# Swapping side chains on a minibinder for a phage head morphogenesis protein

A histidine, able both to pack against nonpolar groups and to form hydrogen bonds, sits on a helix in the binding site of this target, a phage head morphogenesis domain-containing protein. Around it lie hydrophobic patches, small polar residues and several arginines and lysines.

Target sequence: MDVLYGLTKDFVFKEAVAFLKGKRTLTSEEYKMLSDESRAKAFTVSGYTSLEVLQEFLDCLTKAAEEGTTKEQFREDMNRFLEEHGYEGINPWKCDNIFRTNMQTALNAGHYKSMTDETTMKLRPYWRYRTAGDGHVRESHAVMEGRVYRADDPIWDVWYPPNGFRCRCMVVSLSKKQVERMGLHVETEAPYDVDYSTGEILTKFPDKGFSNNPAKTVWKPDMTNISPELRKMFRERKQPEDGETK

The 68-residue starting minibinder: MFVLSKKQAKIALKQAIKEGEEDGNDPDKEGIYFAIVPMPEFGMPLAFEKKKSLKEAKKELKELKKED

Each step made one or two swaps in the current lead, the best design up to that point. All structures and binding changes were computed by a predictive model, and none was measured.

## Step 1: F2R/F34E

F2R/F34E was predicted to bind far more tightly than the starting design. On the binder's first strand, Phe34 had rested against the target's His111, Met115, Thr120, Arg124 and Ser173. Glu34 instead hydrogen-bonded to His111 and to both the side chain and backbone of Ser173, a plausible match for this partly polar surface.

In the binder's opening loop, Arg2 gave up Phe2's contact with target Phe13 and formed a backbone hydrogen bond to Glu66. This step could not separate the two swaps, and both were carried forward.

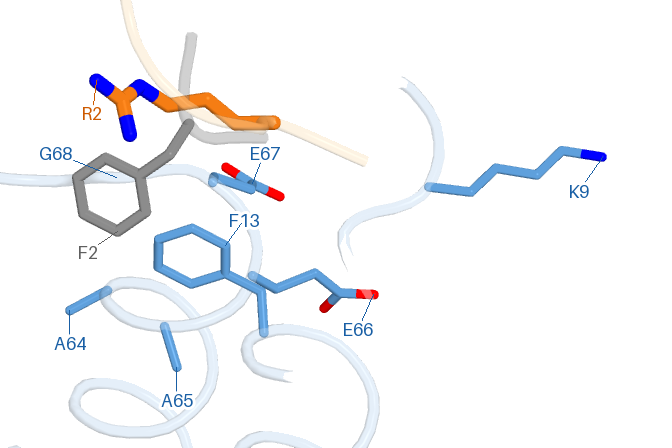
F2R, with the old side chain in gray, the new one in orange, and target residues including Phe13, Glu66 and Gly68 in blue. Throughout, dashed lines are the polar contacts of just the one model drawn; a bond that most other predictions lack is treated as absent in the text.

## Step 2: L64S

For the L64S variant, modelled binding was far weaker than the current lead's. Leu64, on the binder's second helix, had leaned on target Tyr5. The serine variant could not be placed reliably on the target, so any explanation is tentative: a small polar group may have removed both that hydrophobic contact and some support for the binder's fold. Leu64 stayed.

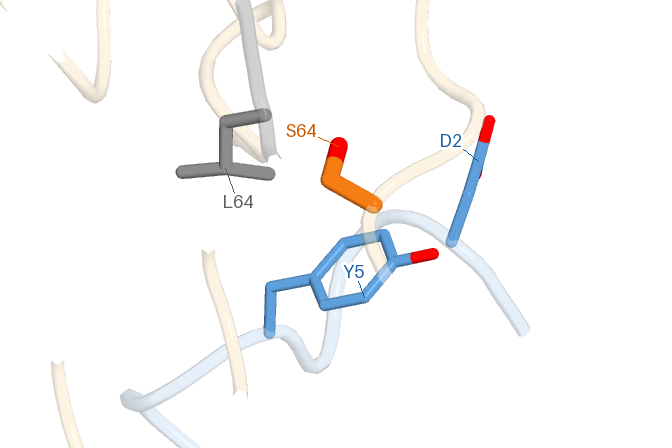
L64S near target Asp2 and Tyr5, with the variant laid onto the earlier design's pose.

## Step 3: R2F/K50I

Variant R2F/K50I came out as affinity-enhancing in the prediction. Restoring the binder's Phe2 traded the backbone bond to target Glu66 for renewed contact with Phe13. On the second strand, Ile50 lay against target Leu7, as Lys50 had. Both swaps offered nonpolar side chains to nonpolar partners, so either could have helped. This variant became the current lead.

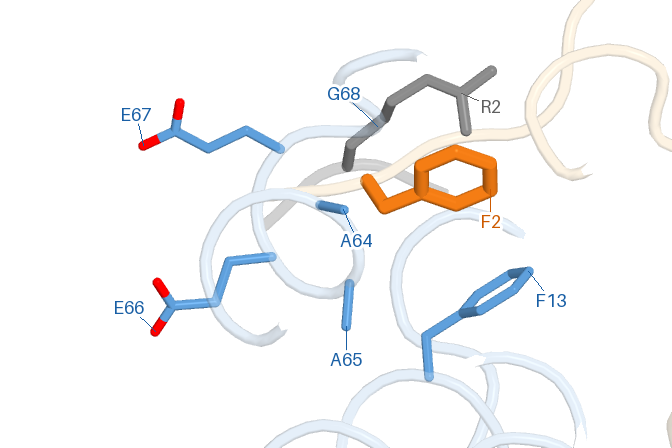
R2F beside target Phe13, Glu66 and Gly68.

## Step 4: F2L/V3K

With F2L/V3K applied, binding was expected to hold steady. In the opening loop, Leu2 still reached target Phe13, though no longer Gly68, while binder position 3 moved from the target's Thr8 to its Leu4. The loop seemed able to accommodate a smaller hydrophobic residue at position 2. Neither swap was kept.

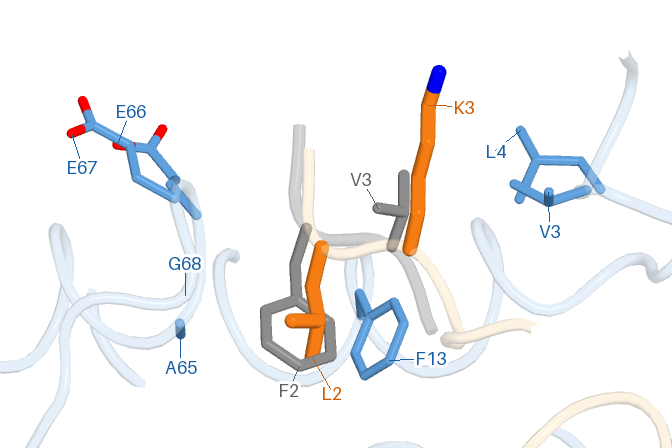
F2L/V3K with target Leu4, Phe13 and Gly68.

## Step 5: E22W/E34Q

The predicted effect of E22W/E34Q on affinity was severely detrimental. Glu22, on the binder's first helix, had formed a salt bridge with target Arg181, and Glu34 had bonded to target His111 and Ser173. The variant removed both negative charges and had no dependable binding arrangement, leaving each swap's share of the damage unclear. The pair was dropped.

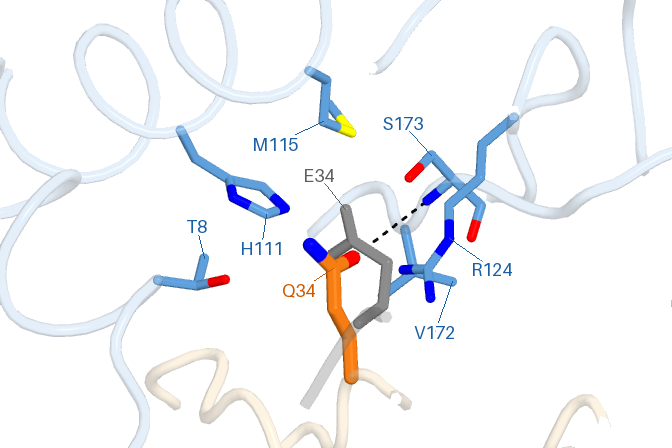
E34Q with target His111, Val172 and Ser173.

## Step 6: N25E

N25E was flagged as probably indistinguishable from the current lead in computed binding. The binder's loop residue Asn25 had hydrogen-bonded to target Lys177, and glutamate turned that link into a salt bridge. Charged groups are costly to pull out of water, which may be why the exchange brought no clear gain. Asn25 was retained.

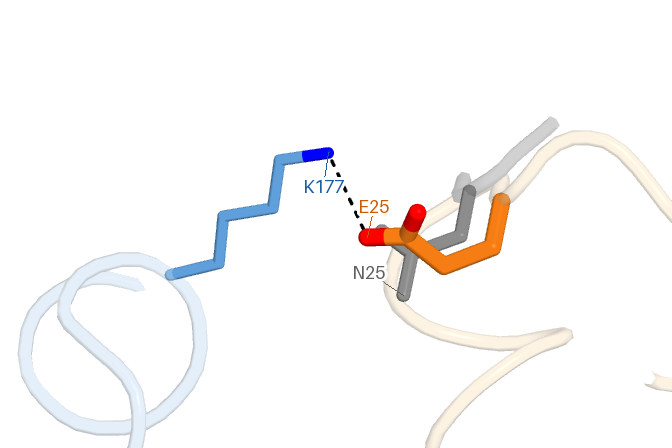
N25E next to target Lys177.

## Step 7: E19L/E34H

The E19L/E34H variant had much weaker predicted binding than the current lead. On the first helix, Glu19 had made a salt bridge with target Arg124 and touched Gln178, whereas Leu19 only grazed Gln178 and Arg181. The binder's His34 bonded to target Arg124 and the Ser173 backbone, but lost the bonds to the His111 and Ser173 side chains. Either loss could have mattered, and both swaps were discarded.

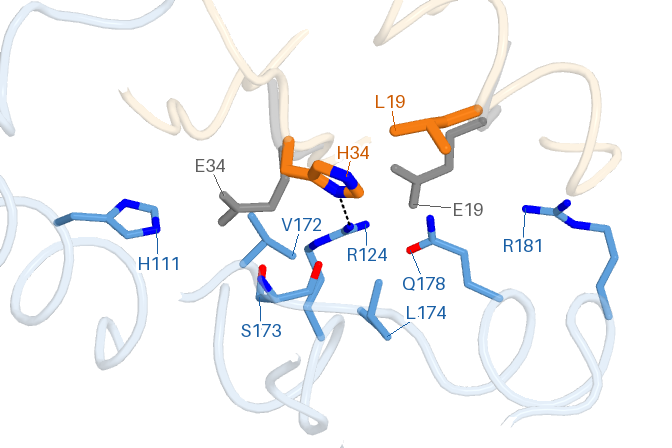
E19L/E34H among target His111, Arg124, Ser173, Gln178 and Arg181.

## Step 8: E22I

Variant E22I was computed to lower affinity. The binder's Ile22 still lay against target Arg181, added a backbone-mediated hydrogen bond with it and reached Gln178, but it could not form a salt bridge. The extra packing apparently failed to replace the charge pairing, so Glu22 stayed.

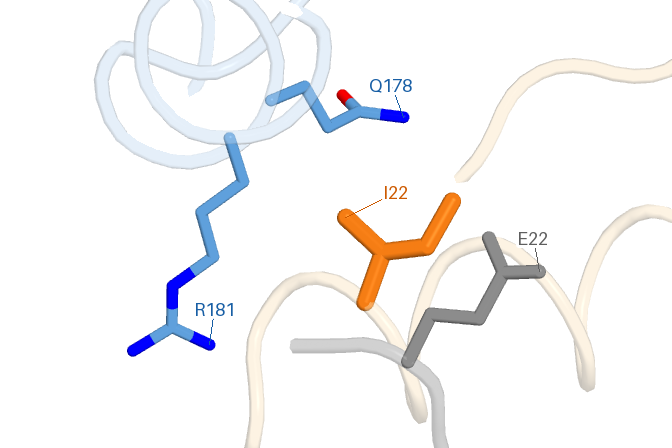
E22I beside target Gln178 and Arg181.

## Step 9: I32E

With I32E applied, predicted binding was reduced. On the first strand, Ile32 had nestled among target Thr119, Thr120, Leu123 and Arg124. Glutamate gained a hydrogen bond to Thr120 but lost the packing with Thr119 and Arg124. A branched hydrocarbon probably suited the surface around Leu123 better than a carboxylate did, and the current lead kept Ile32.

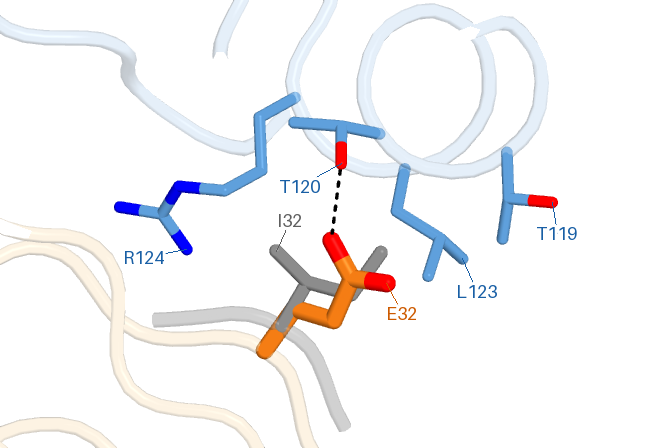
I32E against target Thr119, Thr120, Leu123 and Arg124.

## Step 10: A9W

No effect on affinity was expected from A9W. Ala9, on the binder's first helix, had only brushed target Leu7, and even tryptophan made just glancing contact with Tyr5 and Leu7. The added bulk seemed to find little to grip at this edge of the interface, and it was not adopted.

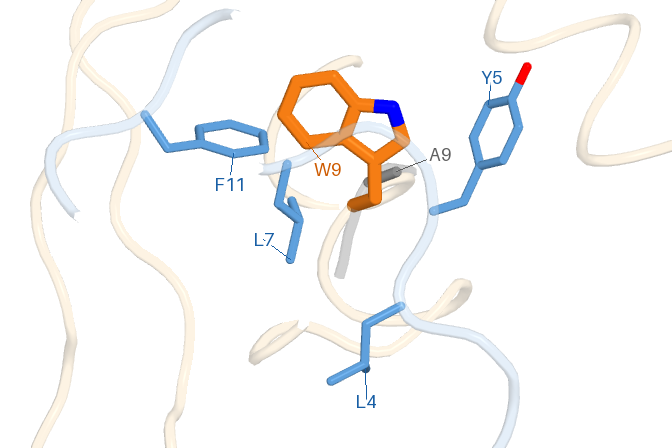
A9W near target Tyr5 and Leu7.

## Step 11: E34M/E49N

E34M/E49N was predicted to bind about as tightly as the current lead. The binder's Met34 replaced glutamate's hydrogen bonds with packing against target His111, Met115, Val172 and Ser173. On the second strand, Glu49 had bonded to target Thr120, while Asn49 bonded to Ser114.

A charge at position 34 thus appeared dispensable, at least in this pairing, perhaps because flexible methionine fitted the space well enough to compensate. The current lead was unchanged.

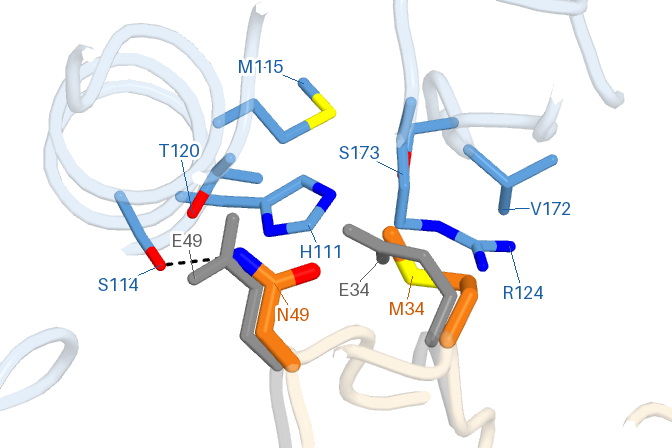
E34M/E49N with target His111, Ser114, Met115 and Ser173.

## Step 12: E49S

For E49S, modelled binding was on par with the current lead's. The binder's short Ser49 lost the hydrogen bond to target Thr120 and scarcely reached Asp10, His111 or Ser114. This suggested that the glutamate side chain contributed little on balance, despite its contacts. The swap was set aside.

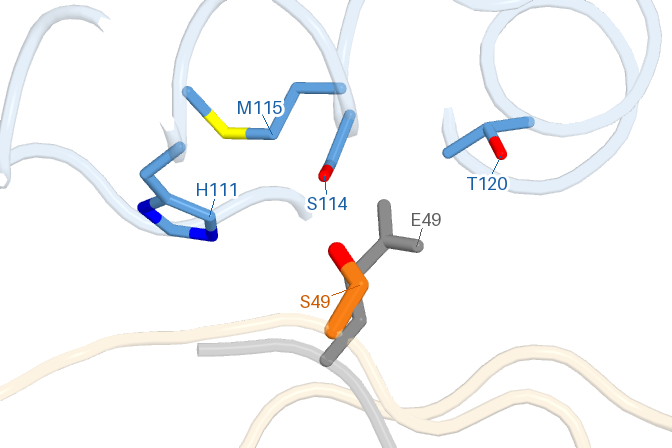
E49S near target His111, Ser114 and Thr120.

## Step 13: P45Q

Variant P45Q was predicted to preserve affinity. Proline and glutamine both rested on target Met170 from the binder's second strand, so that contact did not seem to need proline's ring. Nearby, binder Met44 lost touch with target Arg168, while binder Glu49 gained a bond to His111. Pro45 remained.

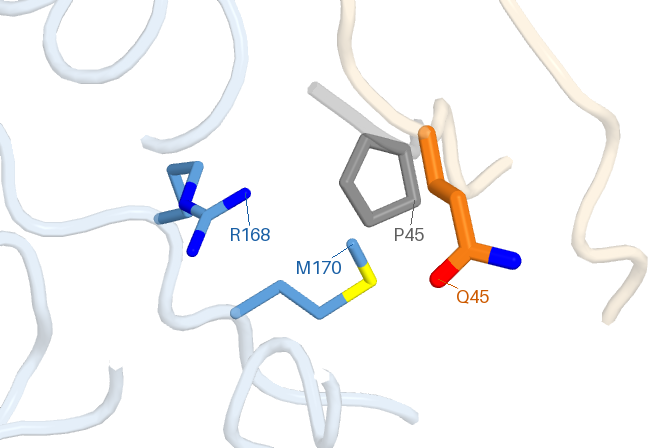
P45Q beside target Arg168 and Met170.

## Step 14: E34F/E49N

With E34F/E49N in place, computed binding weakened. The binder's Phe34 touched target His111 and Val172 without any of glutamate's hydrogen bonds, while Asn49 bonded to Ser114 and Ser173 instead of Thr120.

This variant differed from that of step 11 only at position 34, which pointed to the phenylalanine. A rigid ring probably fitted less well than the flexible chain of methionine or glutamate. The swaps were dropped.

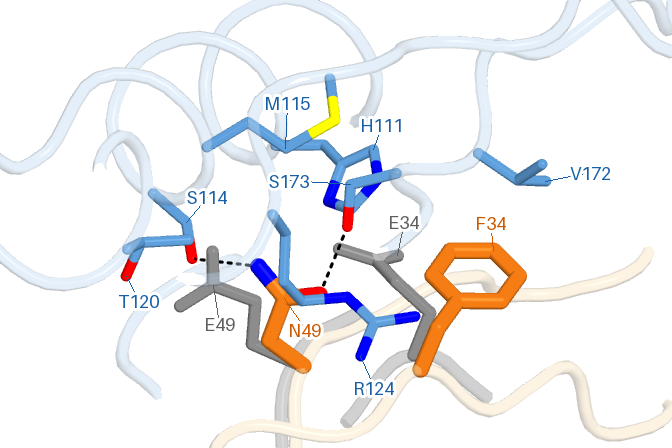
E34F/E49N with target His111, Ser114, Val172 and Ser173.

## Step 15: E22W

The modelled effect of E22W on affinity was strongly detrimental. Trp22 lost the salt bridge to target Arg181 and found no stable partner. Its neighbours shifted too: binder Glu19 lost its salt bridge to target Arg124, and binder Asp23 its packing with Lys177. New contacts from binder Glu21 apparently did not compensate.

This swap alone could have accounted for step 5, leaving the effect of E34Q unknown. Glu22 was kept.

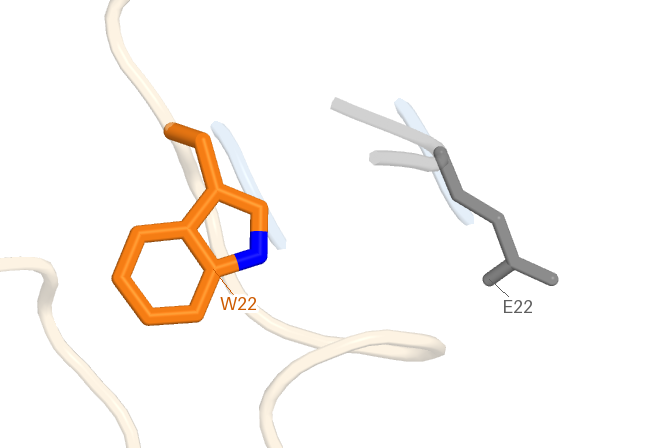
E22W, with the old binder laid onto the new pose and no target residue close enough to draw.

## Step 16: F2L/E34F

F2L/E34F was flagged as a far looser binder than the current lead in the prediction. Leu2 kept contact with target Phe13 but not Gly68, and Phe34 exchanged hydrogen bonds for packing with target His111, Met115, Thr120 and Arg124. Since F2L had been tolerated in step 4, Phe34 was the likelier cause, although the contacts did not explain why the drop exceeded that of step 14. Neither swap went forward.

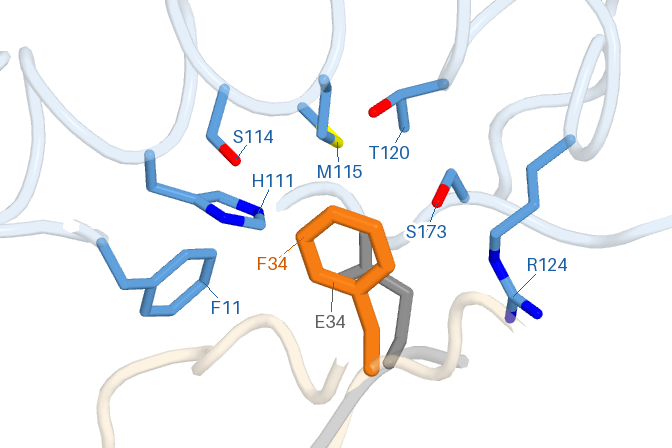
E34F among target His111, Met115, Thr120 and Arg124.

## Step 17: V3F/A9M

The V3F/A9M variant roughly matched the current lead in predicted binding. In the opening loop, Val3 had touched target Thr8, whereas Phe3 merely skimmed the target's Leu4, Lys9 and Phe13. The binder's Met9 settled against target Leu7, which alanine had hardly reached. These small changes may have cancelled out or simply mattered little, and the current lead stood.

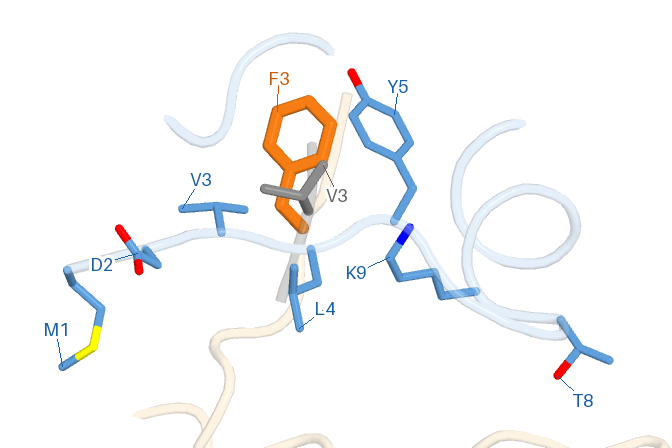
V3F near target Leu4, Thr8 and Lys9.

## Step 18: G43E

Variant G43E was computed to enhance affinity. On the second strand, Gly43 had offered only a backbone hydrogen bond to target Arg100. Glutamate formed salt bridges with both Lys71 and Arg100, and the neighbouring binder residue Phe42 gained contacts with target Phe13, Ala64 and Gly68. The target's Glu72 and Asp96 lay close to the new negative charge, but the gains seemingly outweighed any repulsion. The swap was kept.

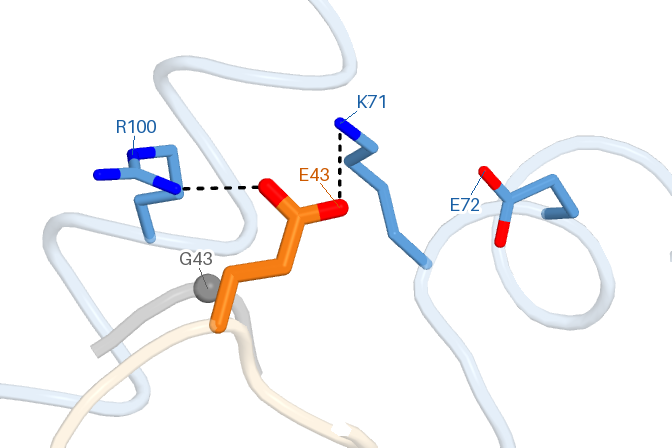
G43E with target Lys71, Glu72 and Arg100.

## The best design

The step 18 variant ranked highest, with far stronger predicted binding than the start and a confidently modelled interface. It differed from the start by F34E/G43E/K50I.

Final sequence: MFVLSKKQAKIALKQAIKEGEEDGNDPDKEGIYEAIVPMPEFEMPLAFEIKKSLKEAKKELKELKKED

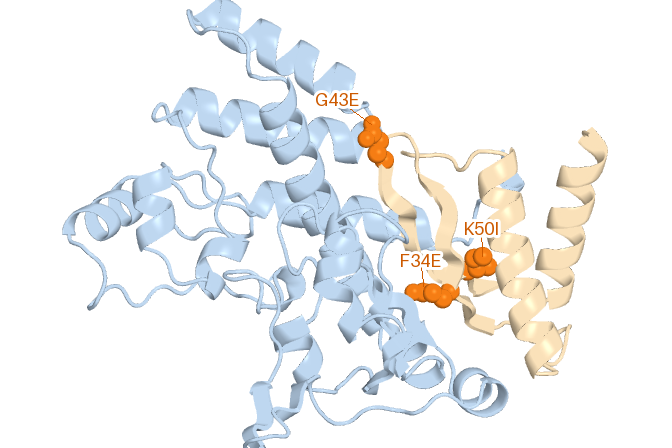
The whole final complex, with the target in pale blue, the binder in pale orange and the side chains that differ from the start as orange spheres.

## What this target wants from a binder

The predictions favored acidic side chains facing the target's basic residues: binder Glu22 against Arg181, and Glu43 between Lys71 and Arg100. Binder Glu19 paired similarly with Arg124, though it was never changed alone. At position 34, facing target His111 and Ser173, they favored a flexible, unbranched side chain, either a hydrogen-bonding glutamate or, alongside E49N, a methionine.

Elsewhere they favored hydrophobic residues, notably binder Ile32 against target Leu123, and Leu64 on the second helix. Binder Phe2 and Ile50, facing target Phe13 and Leu7, helped as a pair. Binder Phe42 covered the target's Phe99, Met103 and Leu107, but its importance went untested. Binder positions 3, 9, 25, 45 and 49 tolerated the alternatives tried.

The changes to avoid, by these predictions, were a hydrophobic residue at 22 (especially tryptophan), phenylalanine at 34, glutamate at 32 and serine at 64.